Interviewer: The target is a putative pre-16S rRNA nuclease from Kiritimatiellota, possibly just one domain of it, and the binder is a nanobody.

Target: MGRILGIDHGDVRIGIAMSDETAFLASPLTTVLNGKAAADEIAALVQEHNVETIVIGLPLNMDGSAGPATEKVRRFSKKLASKTDVPIVESDERLTTVTAHYNLREAGLDGKKRKGVVDMAAAQVILQDWLDAQP

Starting nanobody: EVQLVESGGGQVETGGSLRLSCQASGSTFSIIRLAWFRQRPGKEREFVATIKPSDGSTTYGSSVKGRFTISRDNAKSTVYLQMNSLKPEDTAVYYCYARVRLSESWGQGTQVTVSS

Structure prediction before any mutation:
């Protein structure tokens, strides 16, 4: 059993979640600005927490085709893979609970709630769904 | 809400066997993962075994693999831990664990003591 890091990649911010060492429960961790340093910052978190696997949400169109958001995630995944030896797993978001949870959290947010909280919560859901699918 | 109650702990000699039970009550239909953890004296809580209700798949901690078996009875909402070939190192408080969506529930624990 080892720690798993979950990523919700966004244009401005990247949400990060982390599992416990048993890989049963995901918790929100932090938000990283999506700039030149983002992959390096995430690789540092991977090293700091002895992460064994990275799970990144892959936002495919409902028909399974790649869209602009999909391509951005894939480009980021490739950049991150150059900075760490830890495997990166892309998690298909079409048939998971992540979209429903993300929409409910956004709908329930007061206009004063911070967008970083939404991004970390999405990362938590992405990671939790992946963890629950494992044996 | 899910409540968990462990039973079956006790004292046993090295090489002996015990069977722990965990009765789940409340909204048990929402349970995604059941597990056993233990806390040995002076140590942090550690993973022992897990079972997924959806497909029955199991995973074990390396120190108990081959000696312990997790199982469940869906009709009784009960999960079991069969512990064979017990060693003094297995002395611990054993906790039942359930995961429901983004939350978890823990039992109060049952003591297992393995004498040399």
């Amino acid at each position: 059993m080892g720690r798993i890091l979950g990523i919700d990649h966004g244009d401005v911010r990247i949400g990060i979640a982390m599992s416990d060492e048993t890989a049963f429960l995901a918790s929100p961790l932090t938000t990283v600005l999506n700039g030149k340093a983002a992959a390096d910052e995430i690789a540092a978190l991977v090293q700091e927490h002895n992460v064994e696997t990275i799970v990144i949400g892959l936002p495919l169109n409902m028909d399974g085709s790649a869209g602009p958001a999909t391509e951005k995630v894939r480009r980021f995944s490739k950049k991150l893979a150059s900075k760490t030896d830890v495997p990166i797993v892309e998690s298909d978001e079409r048939l998971t609970t992540v979209t429903a949870h993300y929409n409910l959290r956004e709908a329930g947010l007061d206009g004063k709630k911070r967008k970083g909280v939404v991004d970390m919560a999405a990362a938590q859901v992405i990671l939790q769904d992946w963890l629950d699918a494992q044996p | 809400e899910v409540q968990l109650v462990e039973s079956g702990g006790g004292q046993v000699e090295t090489g002996g066997s015990l069977r722990l039970s965990c009765q789940a009550s409340g909204s048990t239909f929402s349970i995604i993962r059941l597990a056993w953890f233990r806390q040995r004296p002076g140590k942090e809580r550690e993973f022992v075994a897990t079972i997924k209700p959806s497909d029955g798949s199991t995973t074990y901690g390396s120190s108990v693999k081959g000696r312990f078996t997790i199982s469940r009875d869906n009709a009784k909402s009960t999960v079991y831990l069969q512990m064979n070939s017990l060693k003094p190192e297995d002395t611990a408080v054993y906790y039942c664990y359930a995961r429901v969506r983004l939350s978890e529930s823990w039992g109060q624990g049952t003591q297992v003591t393995v004498s040399s």

Numbering runs sequentially along each chain, with no antibody scheme. How does the design sit?

Designer: Every structure and effect here is computed by prediction, not measured. The nanobody's Arg33, Phe37, Phe47, Thr50 and Tyr97 gather around the target's loop residue Phe24. Its Arg33 and Lys52 hydrogen-bond to the backbone near the target's C-terminus, while CDR3 meets target Leu25 and the helix carrying Gln128 and Asp132.

Interviewer: The nanobody's Arg99, in CDR3, hydrogen-bonds to the target's Phe24 backbone, rests against Leu25 and Gln128, and forms a salt bridge with Asp132. Say we engineer R99H: gain, loss, or no real change?

Designer: A large predicted loss, with no reliable binding pose. Histidine is shorter and mostly uncharged, so it probably cannot bridge loop and helix as arginine does.

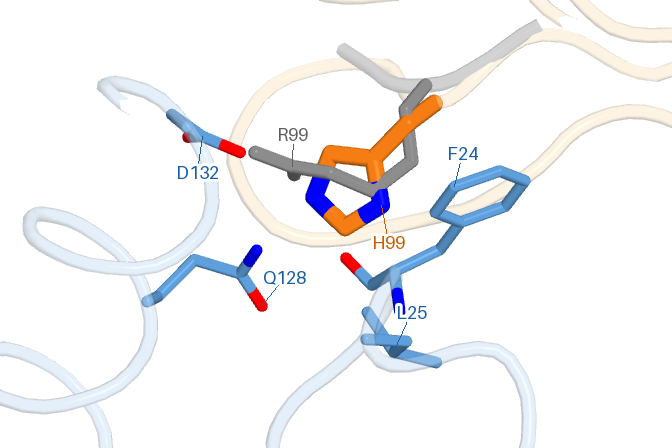
R99H overlaid on the parent pose near Phe24, Leu25, Gln128 and Asp132, with the old side chain gray, the new one orange and target residues blue. Each close-up shows one of several predicted models, with close polar atoms joined by dashes; some don't hold up in repeat predictions, and the text doesn't count them.

Interviewer: Ile32, in CDR1, lies against target Asp132. True or false: I32L would cost some binding.

Designer: True, predicted binding falls sharply and the model cannot place the nanobody with confidence. That one contact doesn't explain why such a conservative substitution does so much.

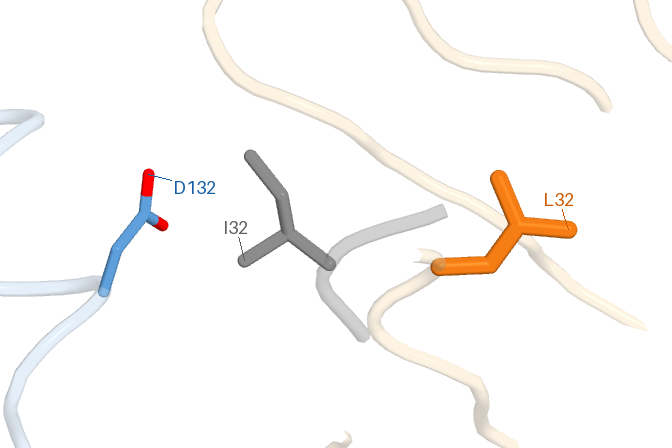
I32L overlaid on the parent pose beside target Asp132.

Interviewer: Leu102, in CDR3, touches target Gln128. Would L102F disrupt binding?

Designer: No, it is predicted to enhance binding. Phenylalanine reaches target Gln124 and Val125 as well as Gln128, its broad ring probably covering more of the helix. The nanobody's Arg101 also gains a hydrogen bond to target Thr97 and a salt bridge with Asp129. This variant becomes the parent sequence, the base for further substitutions.

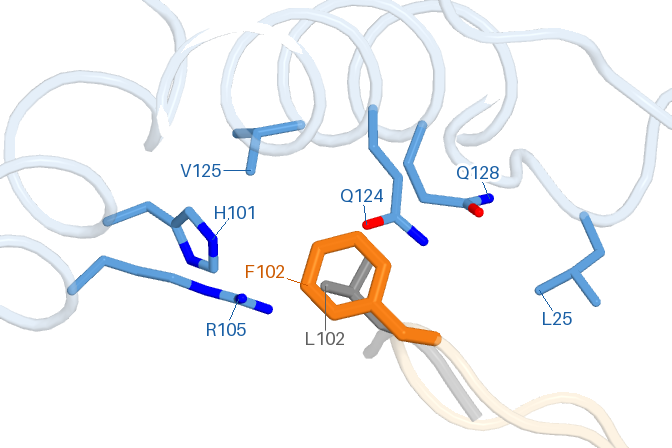
L102F with target residues including Gln124, Val125 and Gln128.

Interviewer: With that ring on target Gln124, Val125 and Gln128, does F102Y improve recognition?

Designer: No, predicted recognition worsens. Tyrosine loses Val125, and the nanobody's Arg101 loses its links to Thr97 and Asp129. The added hydroxyl may shift the ring off that nonpolar spot. Phe102 stays.

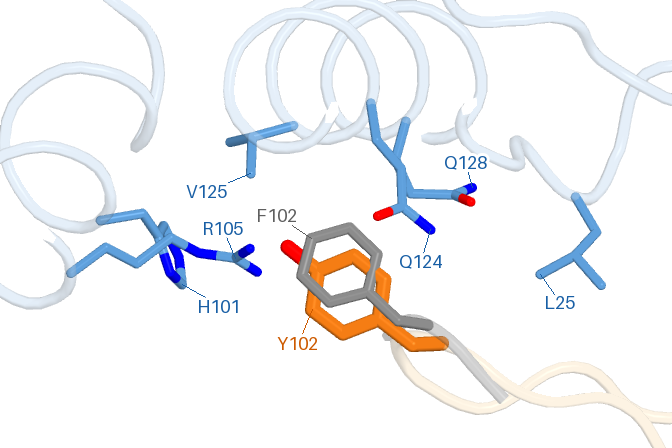
F102Y with target residues including Gln124, Val125 and Gln128.

Interviewer: Arg33, in CDR1, touches target Phe24 and bonds to the Pro135 backbone. Lys52, in CDR2, bonds to the backbone of Asp132 and Gln134 and touches Pro135. Quick check on R33Y+K52W: gain, loss, or wash?

Designer: A predicted loss, in a different pose. Tyr33 meets target Ser27 and the Pro28 backbone, while Trp52 lies against Arg3, Met18, Ser19, Asp20 and Ser27. The aromatics probably cannot hold the C-terminal backbone as flexible, positive side chains do, though their separate effects are unknown.

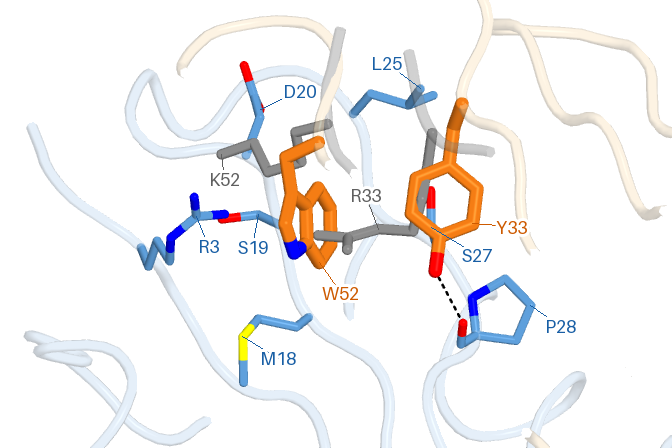
R33Y+K52W with the old binder overlaid on the new pose, near target Arg3, Met18, Ser19, Asp20, Ser27 and Pro28.

Interviewer: Tyr97, in CDR3, sits against target Phe24. Suppose we introduce Y97V: gain, loss, or no real change?

Designer: A heavy predicted loss, leaving no dependable pose. Valine is probably too small to replace that wall of the pocket around Phe24.

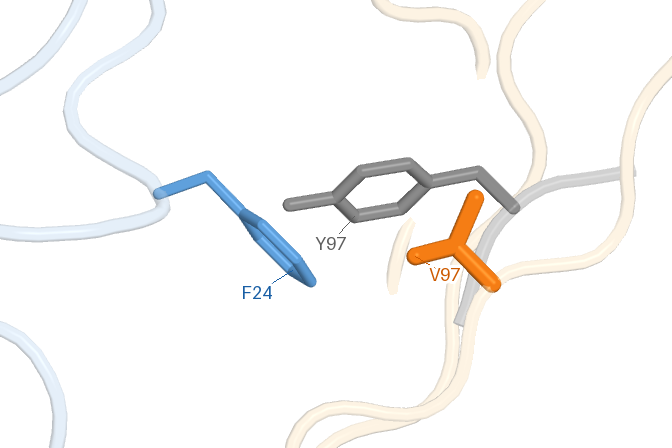
Y97V beside target Phe24.

Interviewer: Ser57, in CDR2, only grazes target Pro135. True or false: S57Q would cost some binding.

Designer: True, the predicted cost is large, and no convincing complex forms. A longer side chain might crowd the target's C-terminus, but so faint a contact explains little.

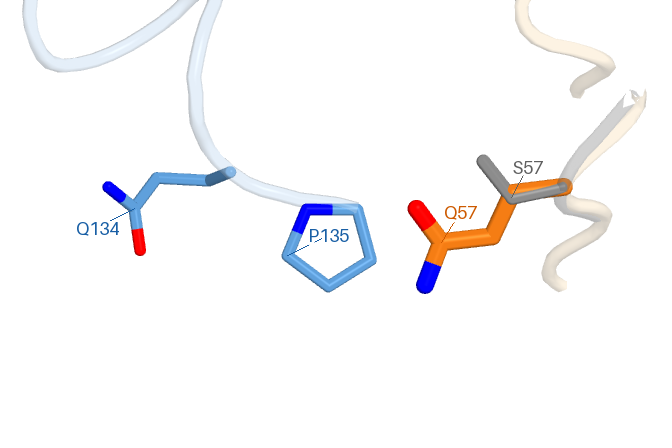
S57Q overlaid on the parent pose near target Gln134 and Pro135.

Interviewer: Arg33 touches target Phe24 and bonds to the Pro135 backbone, and Thr50, in CDR2, also touches Phe24. Would R33A+T50K disrupt binding?

Designer: Yes, severely in the prediction, which finds no trustworthy pose. Alanine gives up the hydrogen bond, and lysine brings bulk and charge into a largely nonpolar pocket. Either or both could be responsible.

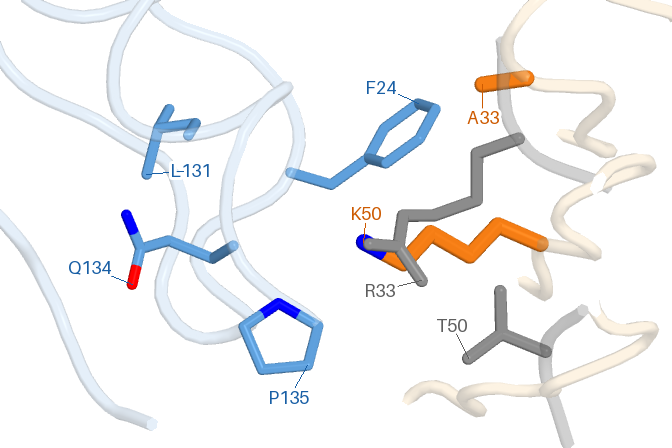
R33A+T50K near target Phe24, Leu131, Gln134 and Pro135.

Interviewer: The nanobody's Arg101, in CDR3, hydrogen-bonds to target Thr97 and forms salt bridges with Asp129 and Asp132. Does R101L improve recognition?

Designer: No, predicted recognition is far worse, and the placement becomes uncertain. Leucine removes those polar links and sets a greasy side chain beside acidic residues, which may be the more awkward change.

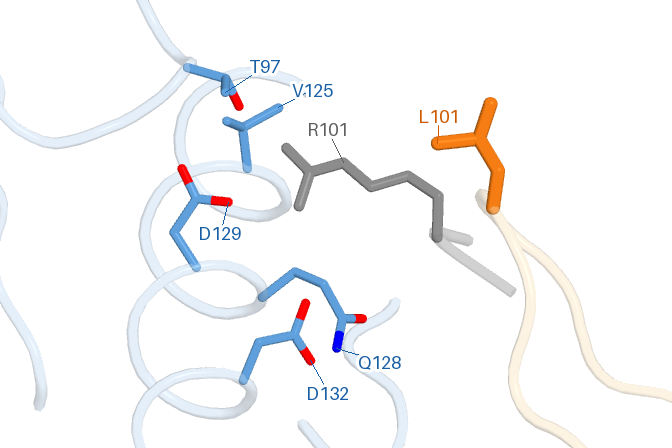
R101L overlaid on the parent pose near target Thr97, Asp129 and Asp132.

Interviewer: Back to Ser57 and its faint contact with target Pro135. S57N: gain, loss, or wash?

Designer: A large predicted loss, again without a reliable pose. Even the shorter amide fares badly, suggesting a preference for serine's small size that the contacts alone don't account for.

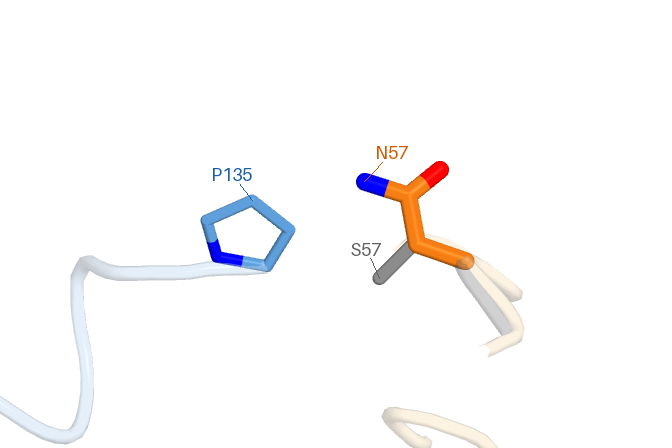
S57N overlaid on the parent pose beside target Pro135.

Interviewer: Ile32 lies against target Asp132, and Arg101 bonds with Thr97, Asp129 and Asp132. Say we engineer I32K+R101G: gain, loss, or no real change?

Designer: A predicted gain, and the new parent sequence. Lys32 just brushes Asp132, and Gly101 just brushes Leu25 and Gln128. The nanobody's Ala35 picks up target Phe24, while Arg99 stops packing against that residue and Lys52 against Pro135. So Arg101's salt bridges are dispensable in this combination. Glycine may let CDR3 settle without leucine's greasy bulk, and lysine may supply favorable charge near Asp132, but neither can be credited alone.

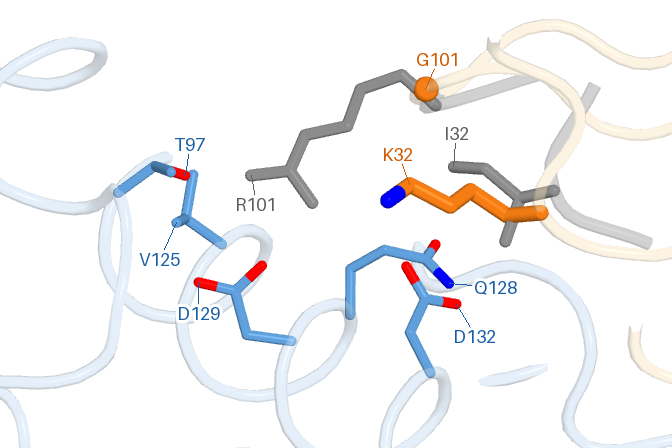
I32K+R101G near target Thr97, Gln128, Asp129 and Asp132.

Interviewer: In this parent, Ser57 rests against target Pro135. True or false: S57M would cost some binding.

Designer: True, predicted binding drops. Methionine makes no consistent target contact. Polar and nonpolar replacements have both lost ground here, so size may be the issue. Serine stays.

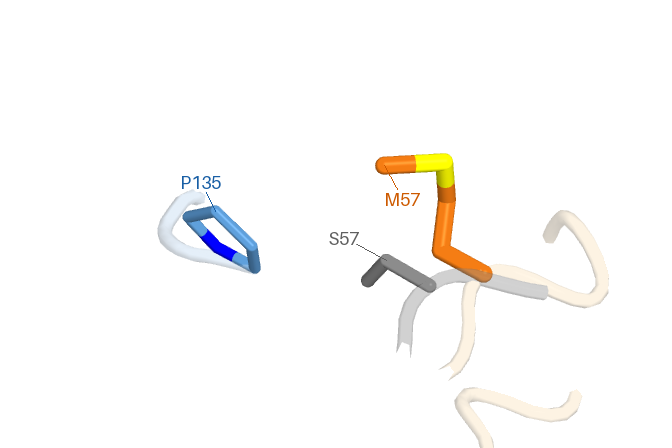
S57M beside target Pro135.

Interviewer: Glu104, in CDR3, touches target Leu25 and sits near the similarly charged Asp20. Would E104Y disrupt binding?

Designer: Yes, predicted binding is badly disrupted, with no well-defined pose. Tyrosine removes the negative charge, but its ring probably doesn't fit beside the target's loop.

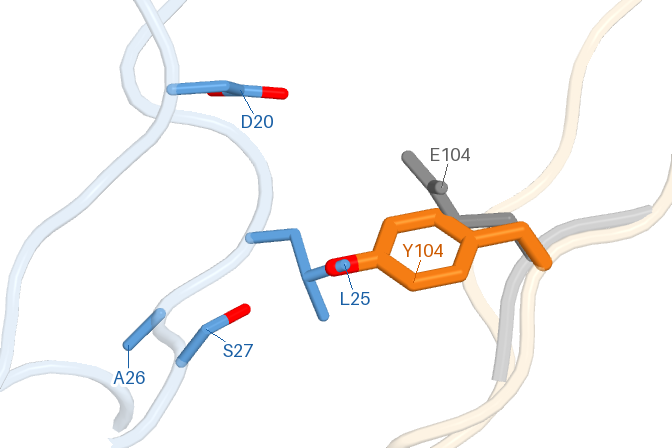
E104Y overlaid on the parent pose near target Asp20, Leu25, Ala26 and Ser27.

Interviewer: Take the same glutamate, against Leu25 and near Asp20. Does E104A improve recognition?

Designer: Yes, predicted recognition improves, making this the parent sequence. Alanine only skims Leu25. The nanobody's Arg33 gains backbone hydrogen bonds to target Leu131 and Gln134, and its framework Trp106 meets Thr22, though Ala35 leaves Phe24. Alanine likely relieves charge repulsion without adding bulk.

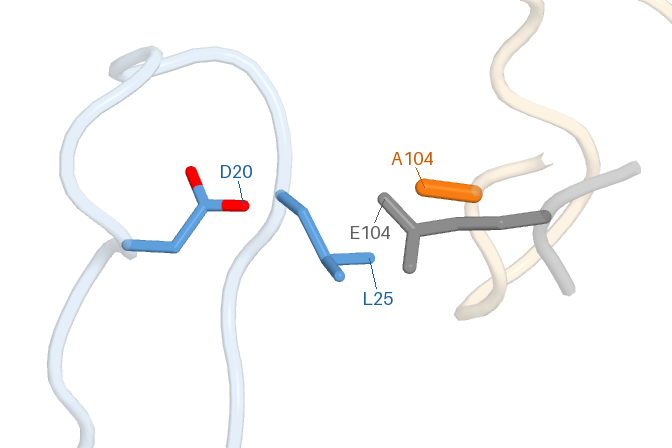
E104A beside target Asp20 and Leu25.

Interviewer: Lys32 brushes target Asp132, and Phe102 now covers target His101, Gln124, Val125 and Gln128. K32I+F102L restores both starting residues: gain, loss, or wash?

Designer: A predicted loss, so the parent stands. Ile32 rests on Asp132 again and Tyr97 gains target Thr22, but Leu102 keeps only Gln128. That shrunken footprint fits the earlier benefit of L102F, although losing Lys32 may contribute.

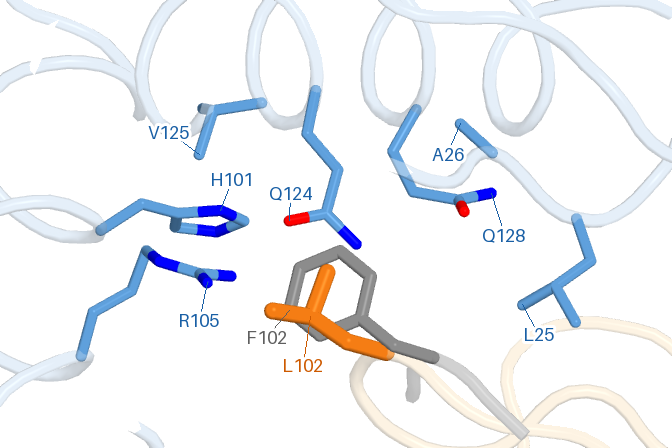
The F102L part of K32I+F102L, with target residues including His101, Gln124, Val125 and Gln128.

Interviewer: Which design comes out best overall?

Designer: The one carrying I32K+R101G+L102F+E104A. It is predicted to bind far better than the start, though confidence in its interface is only moderate.

Final nanobody: EVQLVESGGGQVETGGSLRLSCQASGSTFSIKRLAWFRQRPGKEREFVATIKPSDGSTTYGSSVKGRFTISRDNAKSTVYLQMNSLKPEDTAVYYCYARVGFSASWGQGTQVTVSS

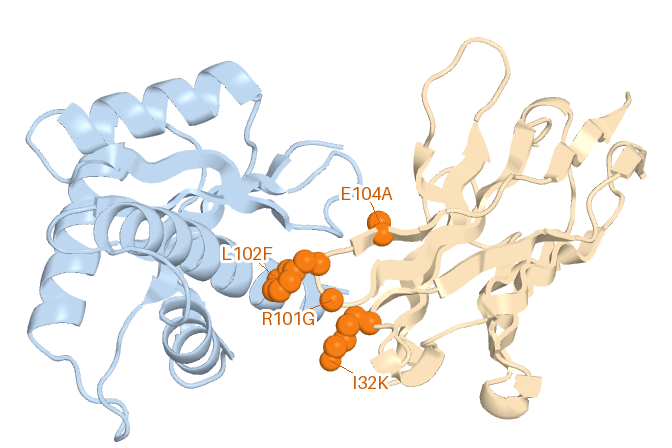
The final complex, with the target pale blue, the binder pale orange and side chains that differ from the start as orange spheres.

Interviewer: What does this target want from a binder?

Designer: The predictions favor enclosing target Phe24 with the nanobody's Phe37, Phe47, Thr50, Tyr97 and Arg33, with Trp106 on nearby Thr22. They favor long, positive hydrogen-bond donors: Arg99 linking the Phe24 backbone to Asp132, and Arg33 and Lys52 holding the target's C-terminal backbone. Nanobody position 102 does best with phenylalanine across the helical surface around Val125, position 104 with a small neutral residue, and position 57 with serine. Lys32 and Gly101 are supported as a pair.

The predictions argue against shortening the nanobody's Arg99 or Tyr97, enlarging Ser57, adding a hydroxyl to Phe102, or placing leucine at 32 or 101. They also disfavor both paired replacements involving Arg33, and either an acid or a bulky ring at 104, next to the target's Asp20 and Leu25.